# Side-chain choices in a minibinder for a ModE-family regulator

The target is a putative transcriptional regulator of the ModE family, possibly a single domain of it.

Target sequence: MRVITRVRIGKDRIFIGKGVKEMLDAIELYKSIKKATEQTGISYPKAIRMIRTLEEELGFPVVISEKGGNERGGTRLTEKGKEVLETFRRIEKSVEEYANKLVEEEFRF

The site combines a strand, target R2 to G10, with neighbouring loop residues and a helical surface that includes L58 and the stretch from E83 to E106.

Starting binder sequence: HPPTLSERLARIIPGAWVEIELELENDKGKIATVIGTIALDEFEKGMRRLFSEQFNEAKDMLNQ

Backbone model:
Amino acid sequence: MRVITRVRIGKDRIFIGKGVKEMLDAIELYKSIKKATEQTGISYPKAIRMIRTLEEELGFPVVISEKGGNERGGTRLTEKGKEVLETFRRIEKSVEEYANKLVEEEFRF
Amino acid sequence: HPPTLSERLARIIPGAWVEIELELENDKGKIATVIGTIALDEFEKGMRRLFSEQFNEAKDMLNQ
């Protein structure tokens, strides 16, 4: 017996899920939205909409571009954006751990 | 005492909710899907209730 979990967060609408998490992880890693889209397979227009929706729902910036840098190397997560991402990861982990514990207790392997 | 996960996220995005989808599988395939929505400021309590109610329904289906 196993359990597969999926978590999404919303307020007026869903604005964080697996896709947003993967995009933000890639932006922090590659420092470029364009590279992040290439690595995640999410189109650039969709990535821009995801980020815009995320920031509108949160009420603060998550992604910032450094003035004077090139487009490929000038993008990073804000500190509040990193906090949102970390908290989402903790929620995902809490859900997964709770679900696995219940399956183990109720359906014995 | 450190803040709970719900308290931390509620500071960041007040009024948010969490949608949780669970898919239960055995060696023969999918046996149940559970979907629920929990207010973020009640995340820990809502999670326990969601799993308790829906998990018991899945067990009942397996016993039929």

This 64-residue minibinder pairs its first strand with the target strand and rests two helices against the helical surface. Each design alters the template, meaning the best design so far. All structures and binding effects described here come from computational prediction, and none has been measured.

## N26D

Problem: Binder N26, in the first strand, lies near target M1. What does an acidic side chain do here?

Solution: N26D leaves computed binding about the same. Asparagine and aspartate are similar in shape, and each only grazes M1, so the new charge appears to have little to act on. The template keeps N26.

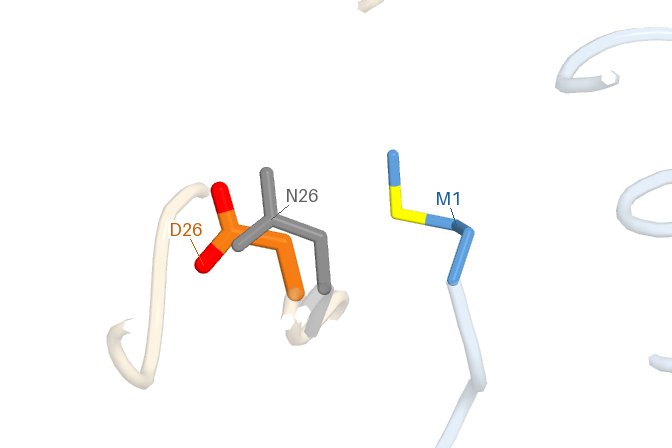
N26D beside target M1, with the old side chain in gray, the new one in orange and the target in blue. Each close-up shows one of several predicted models, with close polar atoms joined by dashes; the text follows the consensus of the predictions, so the two can differ.

## A16M

Problem: What happens when binder A16, in the loop before the first strand, grows into methionine?

Solution: By the model, A16M is about as likely to bind as the template. Alanine brushes target I9, G10 and K11, whereas methionine lies against target F15. Binder W17 gains contact with target R13, but binder I13 loses F15 and binder I12 loses target E83. These changes may offset one another, and A16 stays.

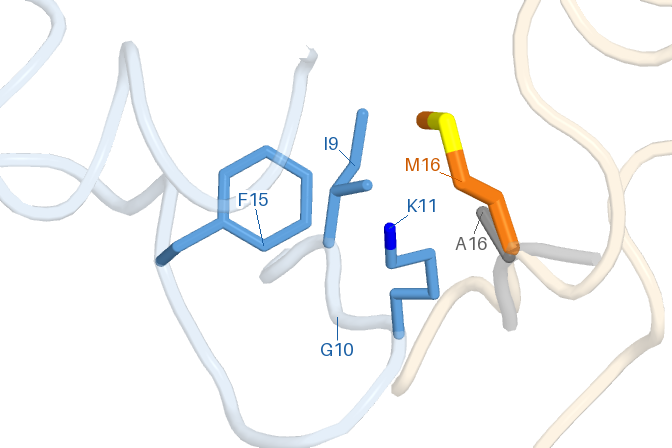
A16M with target I9, G10, K11 and F15.

## F55M

Problem: How does methionine compare with the aromatic ring of binder F55, in the second helix?

Solution: Computed binding holds steady with F55M. Phenylalanine meets target L102, V103, E106 and F107, while methionine retains only F107. The contacts do not explain why this loss costs so little. The substitution is not carried forward.

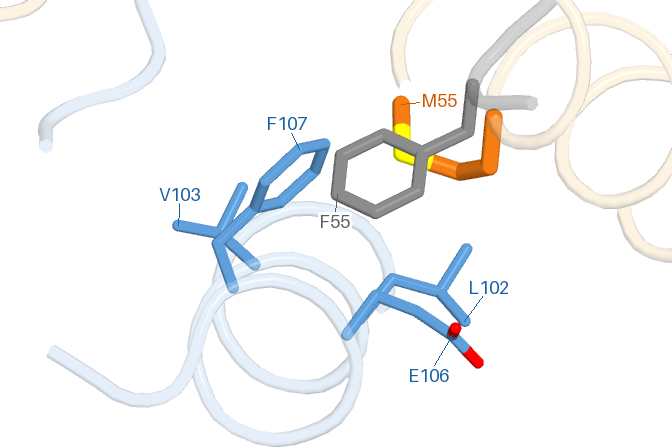
F55M with target L102, V103, E106 and F107.

## R48E

Problem: Binder R48 sits in the second helix. What follows from reversing its charge?

Solution: R48E makes little difference to computed binding. Both side chains rest against target Y98, suggesting that this contact depends on their carbon atoms more than their charge. Elsewhere, binder I12 and I13 lose contact with target F60 and F15 respectively, without evident cost. R48 remains.

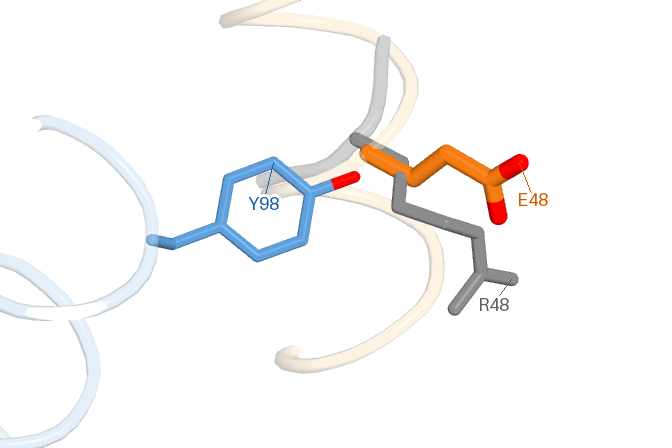
R48E next to target Y98.

## I13V

Problem: Binder I13 lies in the loop after the first helix. What is the effect of trimming it by one carbon?

Solution: Computed binding goes up with I13V, and this design becomes the template. Valine keeps isoleucine's contacts with target F15 and L58 and adds target K11.

In the first helix, binder L5 gains target T87 and binder S6 gains target I91, although binder I12 loses target E83. Binder R8 also no longer sits close to the like-charged target R90. The smaller branched side chain may let the loop and helix settle more comfortably.

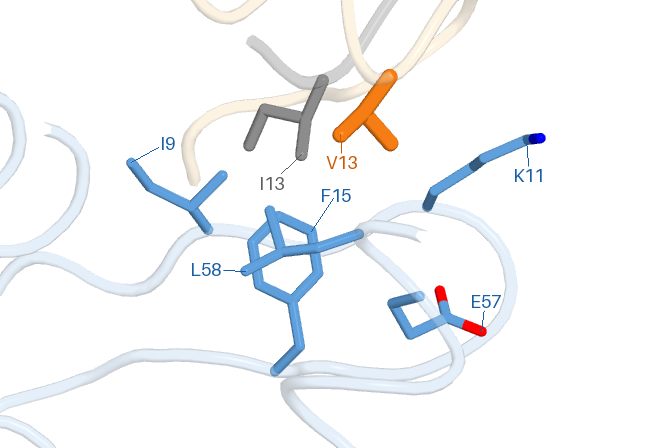
I13V among target I9, K11, F15, E57 and L58.

## I12A

Problem: Binder I12, in the first helix, leans on target F60. How does alanine fare in its place?

Solution: I12A is more likely to bind, by the model, and joins I13V in the template. Alanine makes only glancing contact with target L58 and F60, while binder L5 gains target E86. Reduced local packing does not itself explain the gain, though removing bulk may help the helix seat.

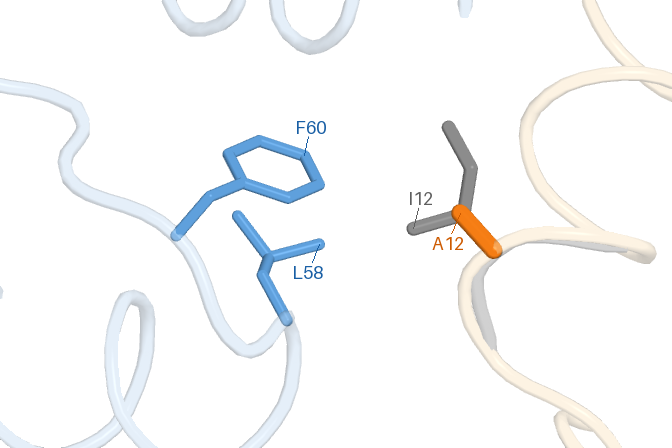
I12A near target L58 and F60.

## V13M

Problem: What does a longer, flexible side chain do at binder loop position 13?

Solution: With V13M, computed binding goes down sharply. Methionine still meets target F15 and L58 but loses valine's contact with target K11. Since valine also outranks isoleucine, this spot seems to suit a compact hydrophobic residue. The template retains V13.

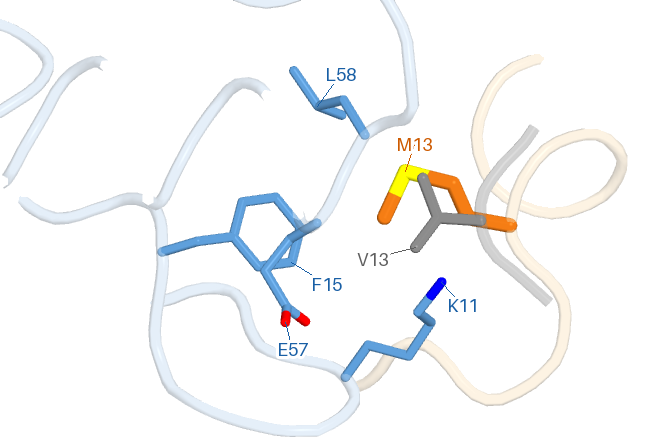
V13M among target K11, F15, E57 and L58.

## E19V

Problem: Binder E19, in the first strand, forms a salt bridge with target R8. What comes of substituting valine, a residue common in strands?

Solution: Computed binding goes down with E19V, so E19 stays. The backbone hydrogen bond to R8 survives, but nonpolar contact replaces the salt bridge, and binder L62 loses target M1. A plausible cause is that the arginine's charged end loses a polar partner.

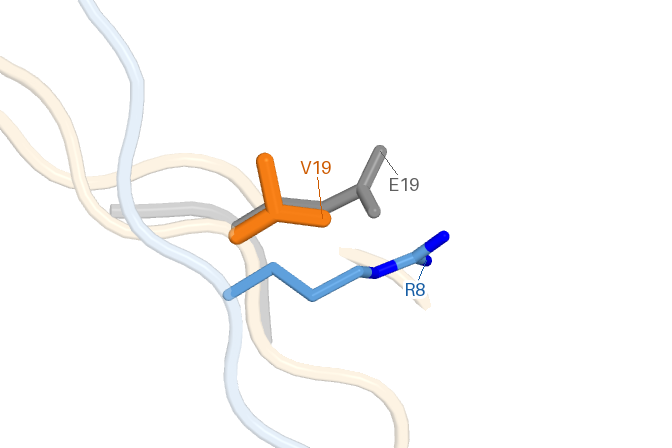
E19V opposite target R8.

## F43L

Problem: How does the model respond when binder F43, in the second helix, becomes leucine?

Solution: F43L leaves computed binding essentially level. Phenylalanine contacts target I91 and V95, and leucine keeps only I91. Meanwhile, binder L24 gains target F107 and binder L62 loses target M1. A smaller hydrophobic residue seems adequate here, but the template is unchanged.

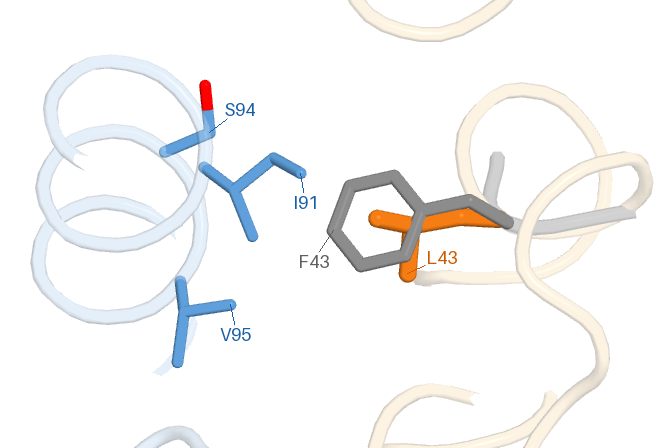
F43L with target I91, S94 and V95.

## L5A

Problem: Binder L5 lies early in the first helix. What results from shortening it to alanine?

Solution: L5A is about equally likely to bind, by the model. Leucine spans target E83, E86, T87 and R90, whereas alanine reaches only T87, and binder L62 loses target M1. Leucine's partners are all polar or charged, so covering them may bring little hydrophobic benefit. L5 is kept.

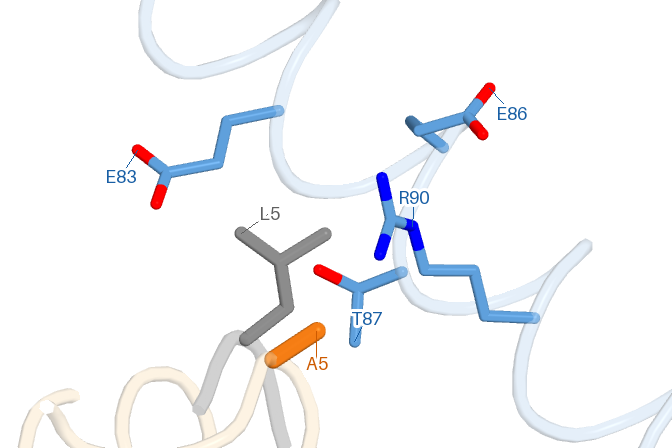
L5A with target E83, E86, T87 and R90.

## V18F

Problem: What happens when binder V18, in the first strand, is replaced by a large aromatic residue?

Solution: V18F is far less likely to bind, by the model, and is set aside. Valine lightly touches target V7, R8, I9 and I91, while phenylalanine presses against I9 and I91. However, binder F43 loses I91, binder L5 loses target E86, and binder L24 trades target V3 for F107. The ring may act as a wedge, disturbing the fit well beyond its own position.

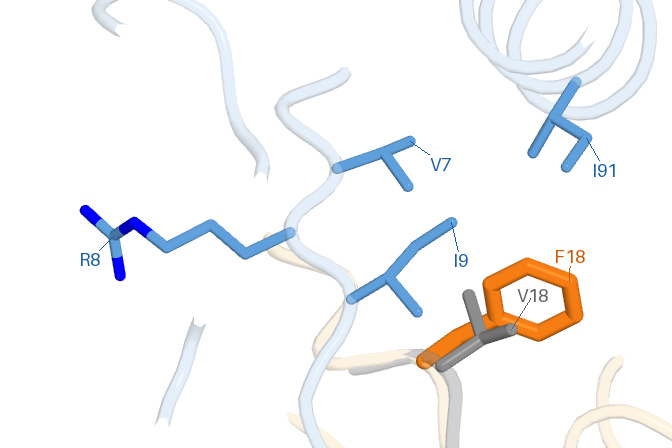
V18F among target V7, R8, I9 and I91.

## F51Y

Problem: Binder F51, in the second helix, contacts target Y98, A99 and L102. What does adding a hydroxyl group do?

Solution: Computed binding hardly moves with F51Y. Tyrosine preserves those contacts, adds one with target V95 and hydrogen-bonds to that residue's backbone. The bond may only repay the cost of taking the hydroxyl out of water. The substitution is not adopted.

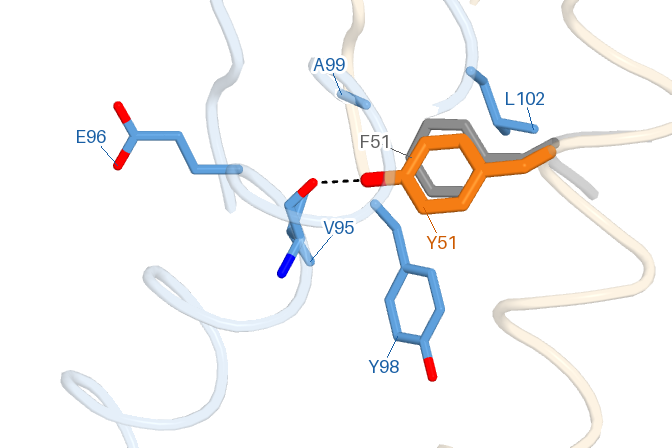
F51Y with target V95, E96, Y98, A99 and L102.

## E19N

Problem: How does a neutral but polar residue perform at binder strand position 19?

Solution: E19N gives about the same computed binding as the template, which keeps E19. Asparagine maintains the backbone pairing with target R8 and replaces the salt bridge with a hydrogen bond. Binder L22 swaps target T5 for A99, and binder L62 loses target M1. Taken with E19V, this suggests that a polar partner for R8 matters more than a full negative charge.

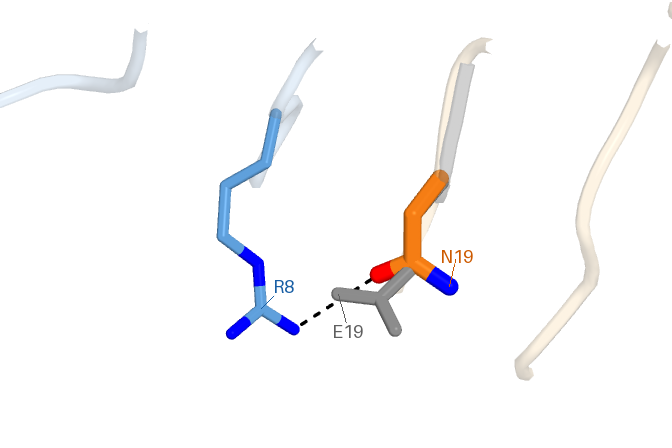
E19N opposite target R8.

## R48K

Problem: What if binder position 48, in the second helix, keeps its positive charge but becomes lysine?

Solution: R48K brings no appreciable change in computed binding, and R48 stays. Lysine lies against target Y98 just as arginine does. With glutamate also tolerated, the position appears to accept flexible side chains of either charge.

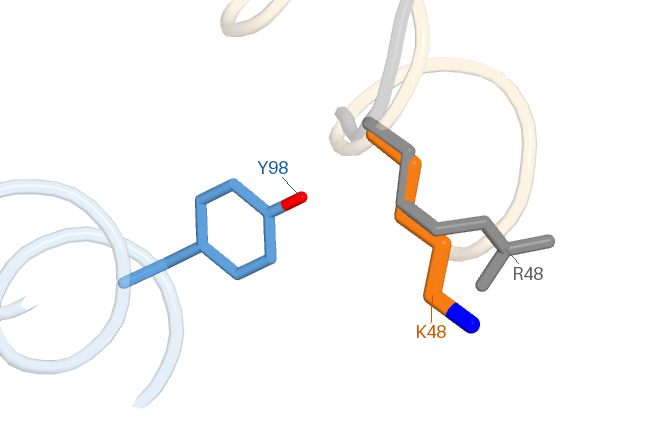
R48K next to target Y98.

## E21K

Problem: Binder E21, in the first strand, forms a salt bridge with target R6. What does lysine do in its place?

Solution: By the model, E21K is about as likely to bind as before. The salt bridge gives way to neighbouring positive charges, but the backbone hydrogen bond and packing with R6 persist. Binder E19 now forms its own salt bridge with R6, which may compensate. The template keeps E21.

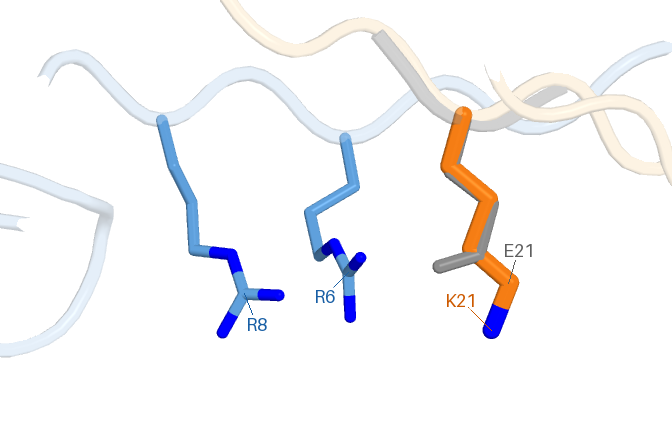
E21K with target R6 and R8.

## F51V

Problem: What follows when the ring of binder F51, in the second helix, gives way to valine?

Solution: Computed binding goes up sharply with F51V, making this the new template. Valine keeps target Y98 and A99 but no longer reaches L102.

Elsewhere, binder E23 gains a salt bridge with target R6, binder L24 meets target M1, and binder D27 hydrogen-bonds to the M1 backbone. Binder L22, I31 and F55 lose target T5, M1 and F107 respectively. Because phenylalanine and tyrosine rank alike, one reading is that removing the bulky ring lets the binder fit better along the start of the target strand.

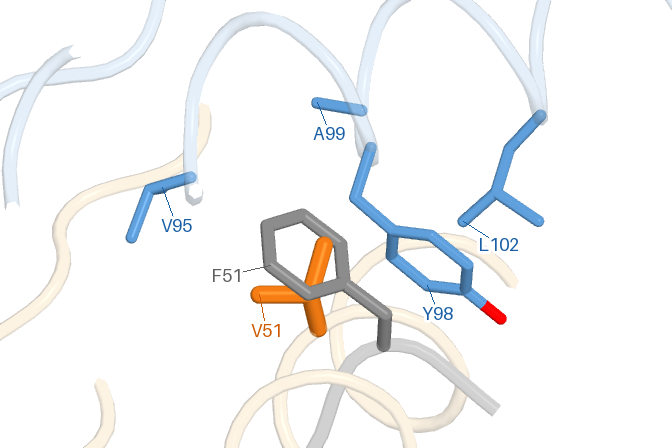
F51V with target V95, Y98, A99 and L102.

## N26I

Problem: Binder N26, in the first strand, still only skims target M1. How does a hydrophobic residue fare there?

Solution: N26I is less likely to bind, by the model, so N26 stays. Isoleucine makes fuller contact with M1, but binder D27 loses its hydrogen bond to the M1 backbone. Since aspartate is tolerated on an earlier template, a small polar residue may better suit the entry to the adjoining binder loop.

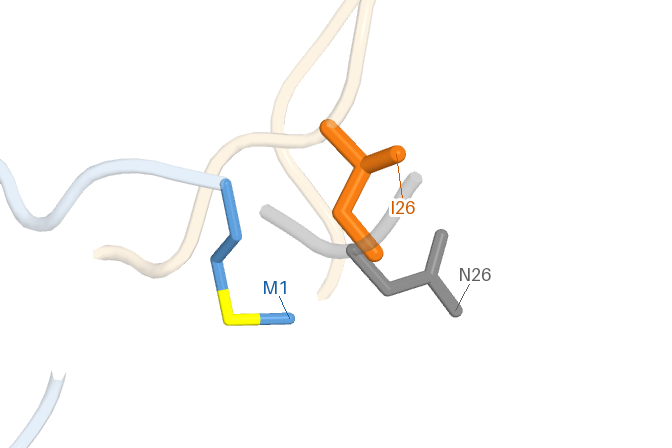
N26I beside target M1.

## What this target wants from a binder

The best design overall is I12A/I13V/F51V. By the model, it is far more likely to bind than the starting binder, and its interface is predicted with confidence.

Final binder sequence: HPPTLSERLARAVPGAWVEIELELENDKGKIATVIGTIALDEFEKGMRRLVSEQFNEAKDMLNQ

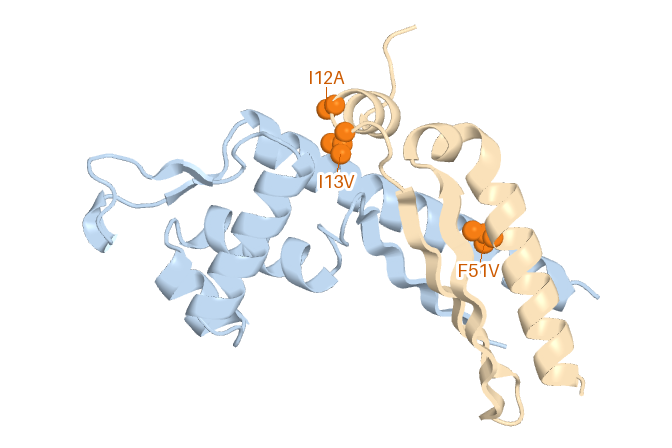
The whole final complex, with the target in pale blue, the binder in pale orange and the side chains that differ from the start as orange spheres.

The predicted interface rests on strand pairing: binder W17, E19, E21, E23 and E25 form backbone hydrogen bonds with target G10, R8, R6, I4 and R2 respectively, and the glutamates add salt bridges to the target arginines. Alongside, binder F43, M47, V51 and F55 lay hydrophobic side chains along the target helix from I91 to V103.

The predictions favor compact residues on the binder: alanine at 12 and valine at 13, 18 and 51. They also favor a polar partner for target R8 at binder position 19 and a small polar residue at 26. Binder positions 5, 16, 21, 43, 48 and 55 tolerate the single substitutions tried. The predictions argue against methionine at 13, phenylalanine at 18, and branched hydrophobic residues at 19 or 26, even where these add local packing.